Mutating a nanobody against a primase C-terminal domain

The target is a primase C-terminal domain-containing protein from Enterobacteriaceae: KKEVRKSIVAEGRNTALFDNLRFYAYSIIFKYQKNDDFCGFMSALEEEAENINDSFEDQLSFKEINHTIRSISSWVWGTFDSDTFSEIQSNRAKK

The starting nanobody, numbered sequentially along its chain, is: EVQLVESGGGLVQAGGSLRLSCVASGIDVGKRLMAWYRQPPGNERDWVATIRIISTLYADSVKGRFTVSRDNAKNTLYLQMNSLEPEDTATYYCWDKRLDIWGQGTLVTVSS

In silico complex, binder last:
């Protein structure tokens, strides 16, 4: 019971971290990509992850957060393209 | 109650090495932004290093010589100090950012 409750609580916070951090990553990715500054992108994600974790009553372990940061940063950096983003914004403005 | 207890200080010759420990109770070091500070005799407390989620930041004066690490199983933060210089003589403190609490300190004396 106690281990199941702890797992459920940790899963909810991990989901909240993942969702909040990936949306944050989307909002800042092109700022860093235009200067080819992956290190700056990683640093910004680390800082935001710290802020998100601080908002929890019971914090996640830094090992769990580290895995989330690395997963999001790698995928977002590899998938997003500032030219593609500009095209998406331009198309949305035409509609 | 939350408590941080530093140990491992002592007298060491210049060029030597020393490992400091900060044993925590009431908090989990694997969930905390923590730092090492030092206070040289007759001076203000100076920042030494901060261990974060991924990165660890060091003062320029200790880069390449000092390393911070965690042992979550022992709930302990370490400061490995190599190539010690007399200027490293100080009382060393660990610090928890979230609660803004300090340990009692451990004295390191580096003789020339």

All structures and binding effects described here are computed, and none has been measured.

What happens with tryptophan in place of the binder's Lys31 and phenylalanine in place of Arg98? In the starting design, our reference, Lys31 forms a salt bridge with target Asp58 and touches Gln59 through Ser61, while Arg98 pairs with Asp54. Computed binding goes down sharply, and no reliable pose emerges. Losing these charge pairs may explain it, though either mutation could be responsible.

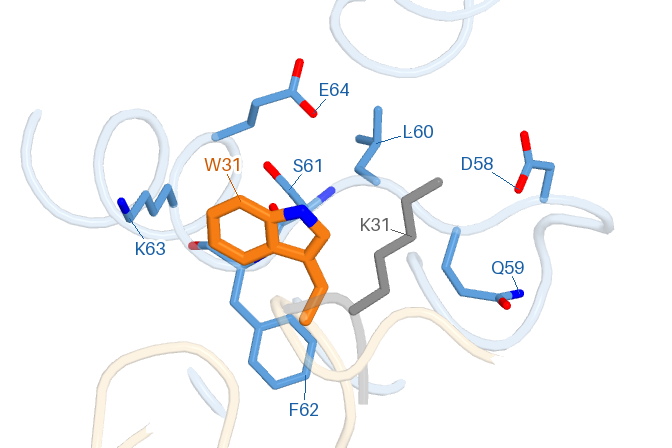
Tryptophan in place of Lys31 is overlaid on the reference pose near target Asp58 to Glu64, with the old side chain gray, the new one orange and target residues blue. Each close-up shows one of several predicted models, with close polar atoms joined by dashes; the discussion ignores those that don't recur across predictions.

Does leucine in place of the binder's Arg32 matter, when this CDR1 arginine only grazes target Phe62? The variant is expected to be a weaker binder, and its placement is uncertain. So faint a contact does not explain the loss.

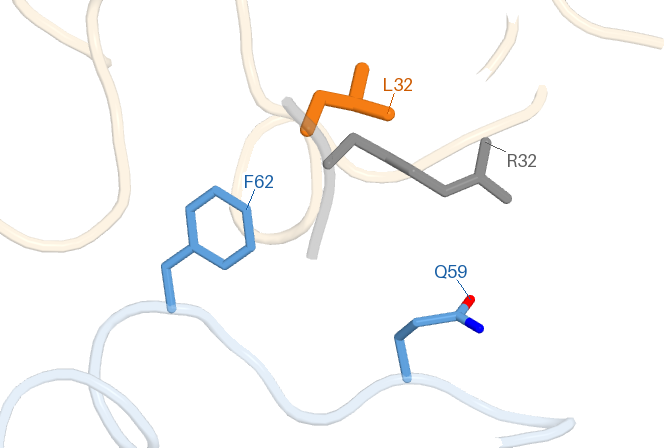
Leucine in place of Arg32 is shown with target Gln59 and Phe62.

How does the binder fare with tyrosine in place of Leu33, which rests on target Phe62, and glutamate in place of Arg98, the partner of target Asp54? The pair is predicted to be very damaging, leaving no dependable pose. Glutamate might repel Asp54, or tyrosine might crowd its neighbors.

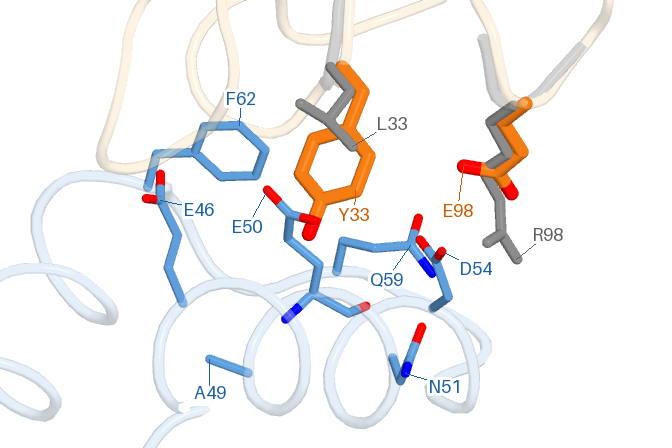
Tyrosine in place of Leu33 and glutamate in place of Arg98 are overlaid on the reference pose near target Glu50, Asp54, Gln59 and Phe62.

What about phenylalanine in place of the binder's Ser55, a CDR2 residue that hydrogen-bonds to target Glu46? Computed binding goes up, and this design becomes the reference. Phe55 keeps the backbone hydrogen bond to Glu46 and lies against Met42, Ser43 and Glu46, probably burying helix surface that serine could not reach. Nearby, binder Arg52 gains a salt bridge with Glu46, and Ile54 reaches target Arg70.

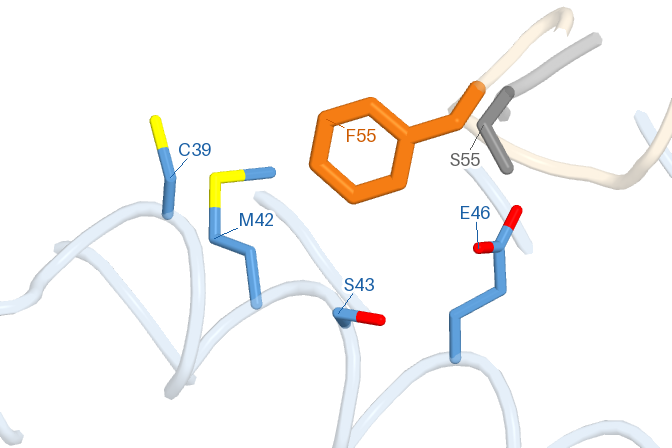
Phenylalanine in place of Ser55 is shown with target Cys39, Met42, Ser43 and Glu46.

The next round puts valine in place of the binder's Ile53 and serine in place of Phe55. Ile53 nestles among target Glu46, Glu50, Phe62, Ile65, Asn66 and Ile69, while Phe55 covers Met42 and Ser43. What follows? A much weaker binder is expected, with no settled pose. This is the starting design with Val53 as its only difference, which suggests that the shorter side chain fills the site poorly, on top of the loss of the ring.

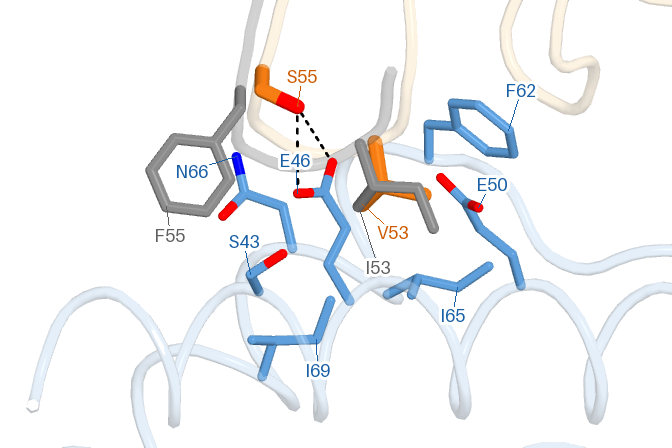
Valine in place of Ile53 and serine in place of Phe55 are shown with target Ser43, Glu46, Phe62, Ile65 and Ile69.

How does threonine do in place of the binder's Ile54, which contacts target Met42, Glu46, Asn66, Ile69 and Arg70? Computed binding goes down steeply, and the complex cannot be modelled with confidence. Threonine branches like isoleucine but is smaller and polar, so it probably fits this partly nonpolar surface less well.

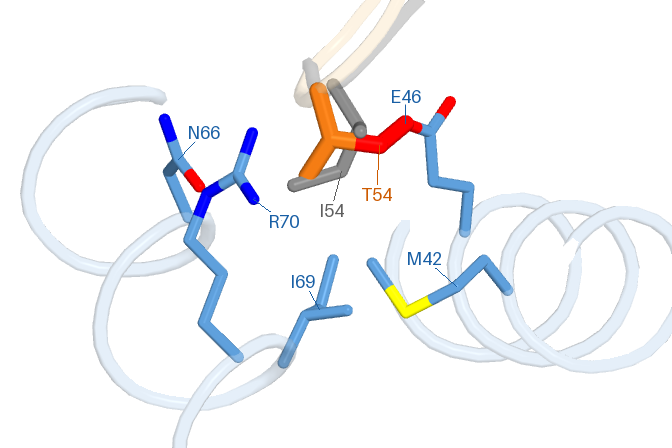
Threonine in place of Ile54 is shown with target Met42, Glu46, Asn66, Ile69 and Arg70.

Now take isoleucine in place of the binder's Arg32, at the edge of target Phe62, and tyrosine in place of Ile53, which sits against Phe62, Ile65 and Ile69. What is the effect? The combination is predicted to be severely damaging and gives no trustworthy pose. Tyrosine may be too bulky, but replacing Arg32 has already been costly alone.

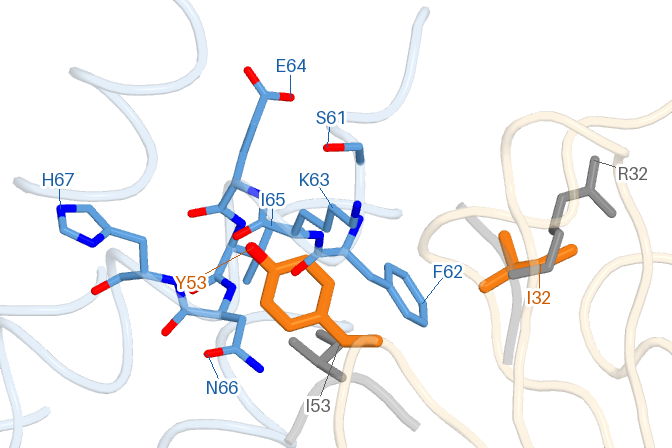
Tyrosine in place of Ile53 and isoleucine in place of Arg32 are overlaid on the reference pose near target Ser61 to His67.

What does glutamine do in place of the binder's Lys31, which pairs with target Asp58 and hydrogen-bonds to the backbone of Gln59? The mutation is predicted to be tolerated, with little change either way, and the reference stays. Gln31 lies on Ser61 and Phe62 and hydrogen-bonds to the Phe62 backbone, while binder Gly30 loses its own bond there. The Asp58 salt bridge therefore looks dispensable, at least when another polar contact replaces it.

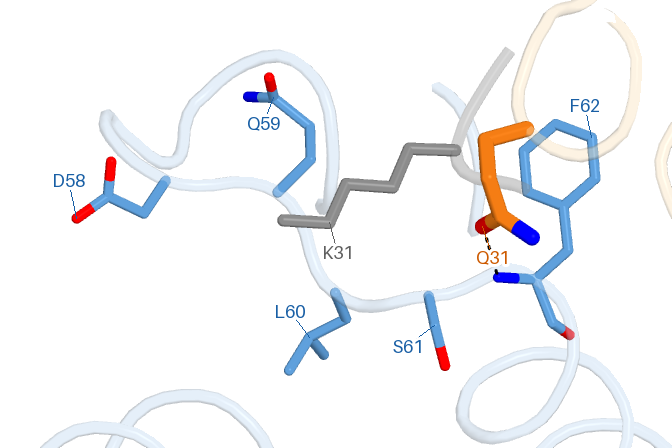
Glutamine in place of Lys31 is shown with target Asp58 to Phe62.

Consider lysine in place of the binder's Ile54, between target Met42, Ile69 and Arg70, with histidine in place of Arg98, which now hydrogen-bonds to Gln59. Which way does the prediction move? Computed binding goes far down, and the pose is unresolved. Lysine would bring a positive charge near Arg70, although the histidine may contribute too.

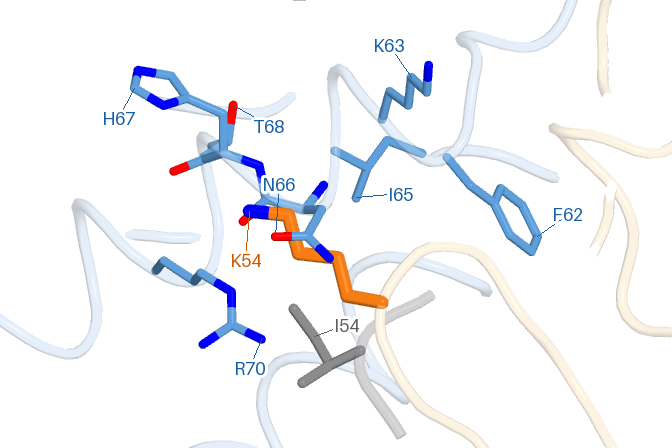
Lysine in place of Ile54 is overlaid on the reference pose near target Phe62, Ile65, Asn66 and Arg70.

What comes of glutamate in place of the binder's Arg52, which forms salt bridges with target Glu46 and Glu50, plus leucine in place of Ile54, beside Met42 and Ile69? This variant is expected to be a far weaker binder, without a credible pose. A new acid facing acidic residues is a plausible cause, but leucine's different branching cannot be excluded.

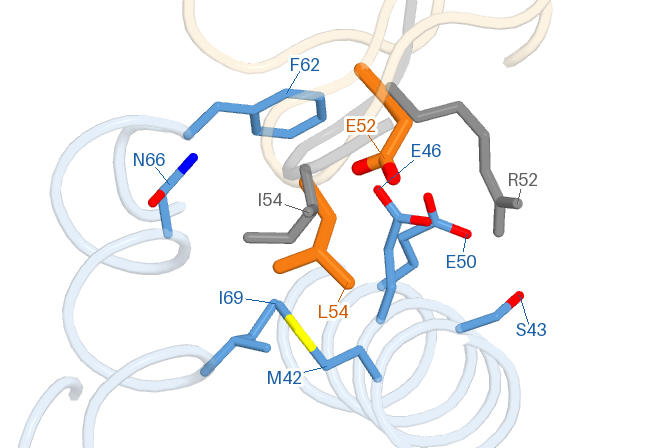
Leucine in place of Ile54 and glutamate in place of Arg52 are overlaid on the reference pose near target Met42, Glu46, Glu50 and Ile69.

With Phe55 retained, what is the effect of valine in place of the binder's Ile53, against target Phe62 and Ile65, and aspartate in place of Arg98, against Gln59? Together they are predicted to be highly damaging, and no firm pose is found. Valine may leave a gap, and aspartate would add negative charge near target Asp54.

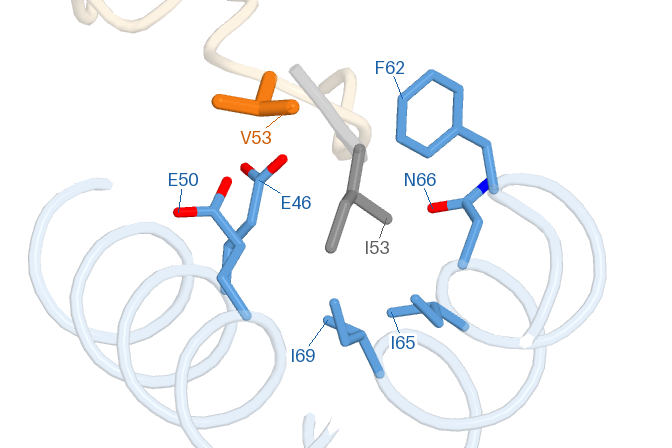
Valine in place of Ile53 is shown with target Glu46, Glu50, Phe62, Ile65, Asn66 and Ile69.

How about tyrosine in place of the binder's Ile54, the residue spanning target Met42, Ile69 and Arg70? Computed binding goes down heavily, with no reliable placement. Since both the smaller threonine and the larger tyrosine do badly alone, this site seems to need a compact hydrophobic side chain of just the right size.

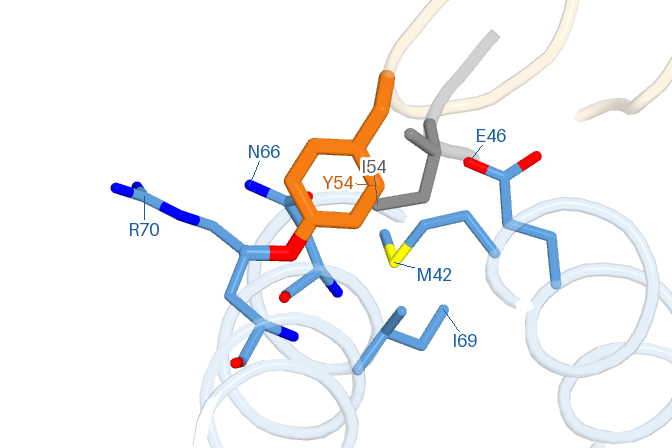
Tyrosine in place of Ile54 is shown with target Met42, Glu46, Asn66, Ile69 and Arg70.

What if the only mutation is threonine in place of the binder's Ile53, next to target Phe62, Ile65 and Ile69? The result is expected to be a much weaker binder, and its pose is unclear. Threonine offers less bulk and a hydroxyl to nonpolar neighbors, which supports the idea that isoleucine's close fit matters.

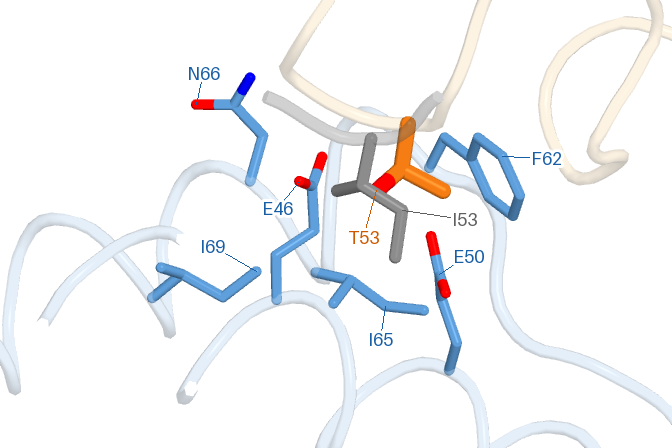
Threonine in place of Ile53 is overlaid on the reference pose near target Glu46, Glu50, Phe62, Ile65 and Ile69.

Another round puts lysine in place of the binder's Leu33, which only brushes target Glu50 and Phe62, and glutamate in place of Ile53, wedged among Glu46, Glu50 and Phe62. How does it turn out? The mutations are predicted to be strongly damaging, and no convincing pose remains. Burying an acid beside other acids is probably costly, while the lysine's share is unknown.

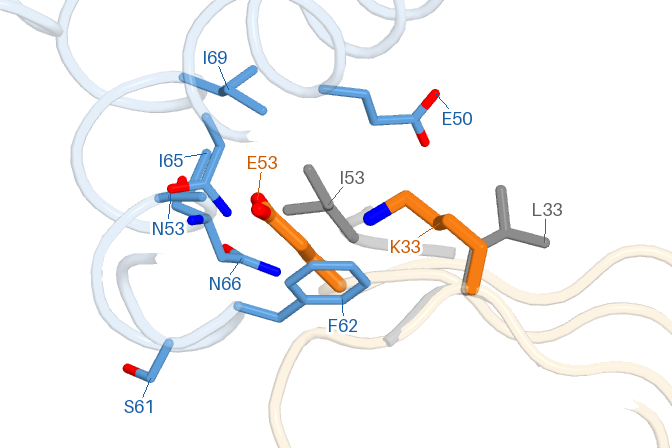
Glutamate in place of Ile53 and lysine in place of Leu33 are overlaid on the reference pose near target Glu50, Phe62, Ile65 and Ile69.

What happens with threonine in place of the binder's Leu33, lightly touching target Glu50 and Phe62, and glutamate in place of Leu57, which has no lasting target contact? The pair is predicted to be advantageous, and both mutations enter the reference. Thr33 hydrogen-bonds to Glu50, which also trades its salt bridge with binder Arg52 for one with Lys97. A small hydroxyl side chain plausibly suits this acidic neighbor. Glu57 still makes no steady contact, but an indirect contribution is possible.

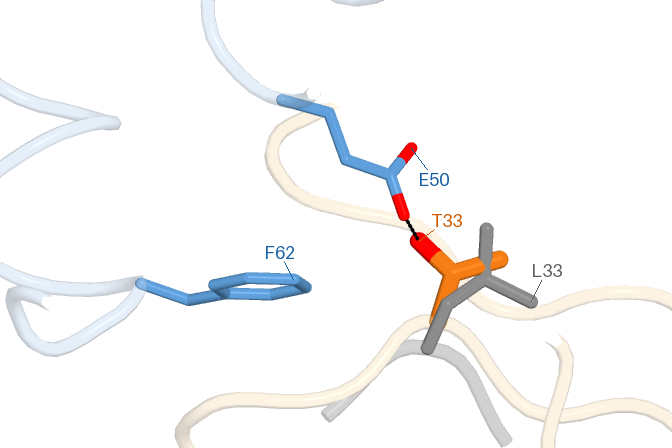
Threonine in place of Leu33 is shown with target Glu50 and Phe62.

Where do we land with proline in place of the binder's Arg32, just within reach of target Phe62, and leucine in place of Phe55, on Met42, Ser43 and Glu46? Computed binding goes down a long way, and the pose is uncertain. Proline could distort CDR1 and leucine lacks the ring's flat face, but this round cannot separate the two.

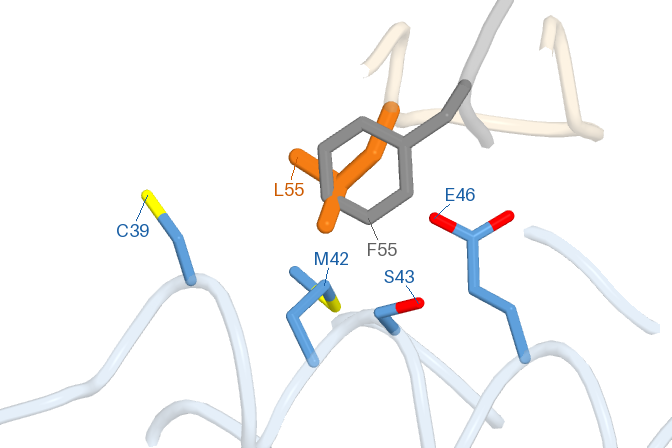
Leucine in place of Phe55 is shown with target Cys39, Met42, Ser43 and Glu46.

What about glutamine in place of the binder's Lys31, which lies along target Gln59 to Ser61, together with arginine in place of Lys97, the CDR3 partner of Glu50? This design is expected to be a stronger binder and becomes the reference. Gln31 again hydrogen-bonds to the Phe62 backbone. Arg97 forms salt bridges with both Glu50 and Asp54 and hydrogen-bonds to Asn51, while binder Arg52 regains Glu50. Glutamine alone made little difference earlier, so arginine's broad charged tip is the likelier cause, though it is not tested alone.

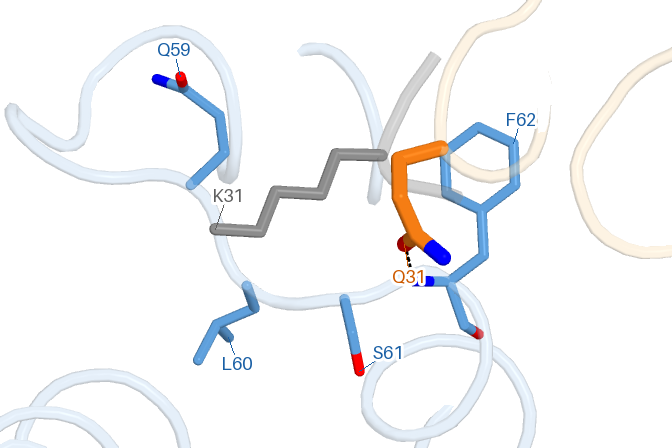
Glutamine in place of Lys31 is shown with target Gln59 to Phe62.

How does the binder respond to serine in place of Gln31, which contacts target Ser61 and the Phe62 backbone, and lysine in place of Phe55, which rests on Met42, Ser43 and Glu46? Computed binding goes down drastically, leaving no secure pose, so neither mutation is kept. Serine may be too short to reach the backbone, and lysine may cover Met42 poorly.

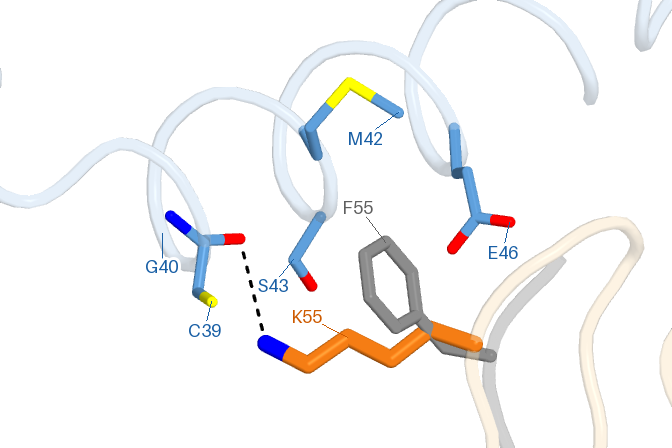
Lysine in place of Phe55 is shown with target Cys39, Gly40, Met42, Ser43 and Glu46.

The best design carries Gln31, Thr33, Phe55, Glu57 and Arg97. It has a confidently modelled interface and is expected to be a far stronger binder than the starting nanobody. Its sequence is: EVQLVESGGGLVQAGGSLRLSCVASGIDVGQRTMAWYRQPPGNERDWVATIRIIFTEYADSVKGRFTVSRDNAKNTLYLQMNSLEPEDTATYYCWDRRLDIWGQGTLVTVSS

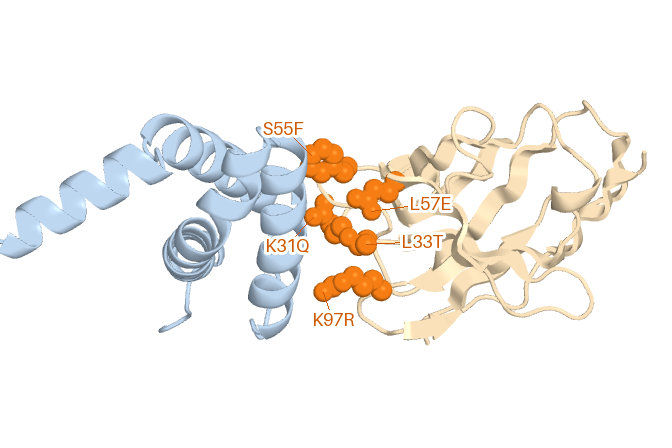
The final complex is shown with the target pale blue, the binder pale orange and the side chains that differ from the start as orange spheres.

For this target, the predictions favor a closely fitted hydrophobic CDR2. The binder's Ile53 sits against target Phe62 and Ile65, Ile54 against Asn66, Ile69 and Arg70, and Phe55 over Met42 and Ser43, with the backbone of this stretch hydrogen-bonding to Glu46. They also favor positive charge along the target's acidic helix, with binder Arg52 facing Glu46 and Glu50, Arg97 facing Glu50 and Asp54, and Arg98 facing Asp54. In CDR1, threonine at 33 suits target Glu50, and either lysine or glutamine serves at 31.

The predictions argue against smaller, polar or bulky replacements for the binder's two CDR2 isoleucines, and against replacing Arg32 despite its slight contact. Acids at binder positions 52 and 98, and the loss of Phe55, also look best avoided, although those mutations appear only alongside others.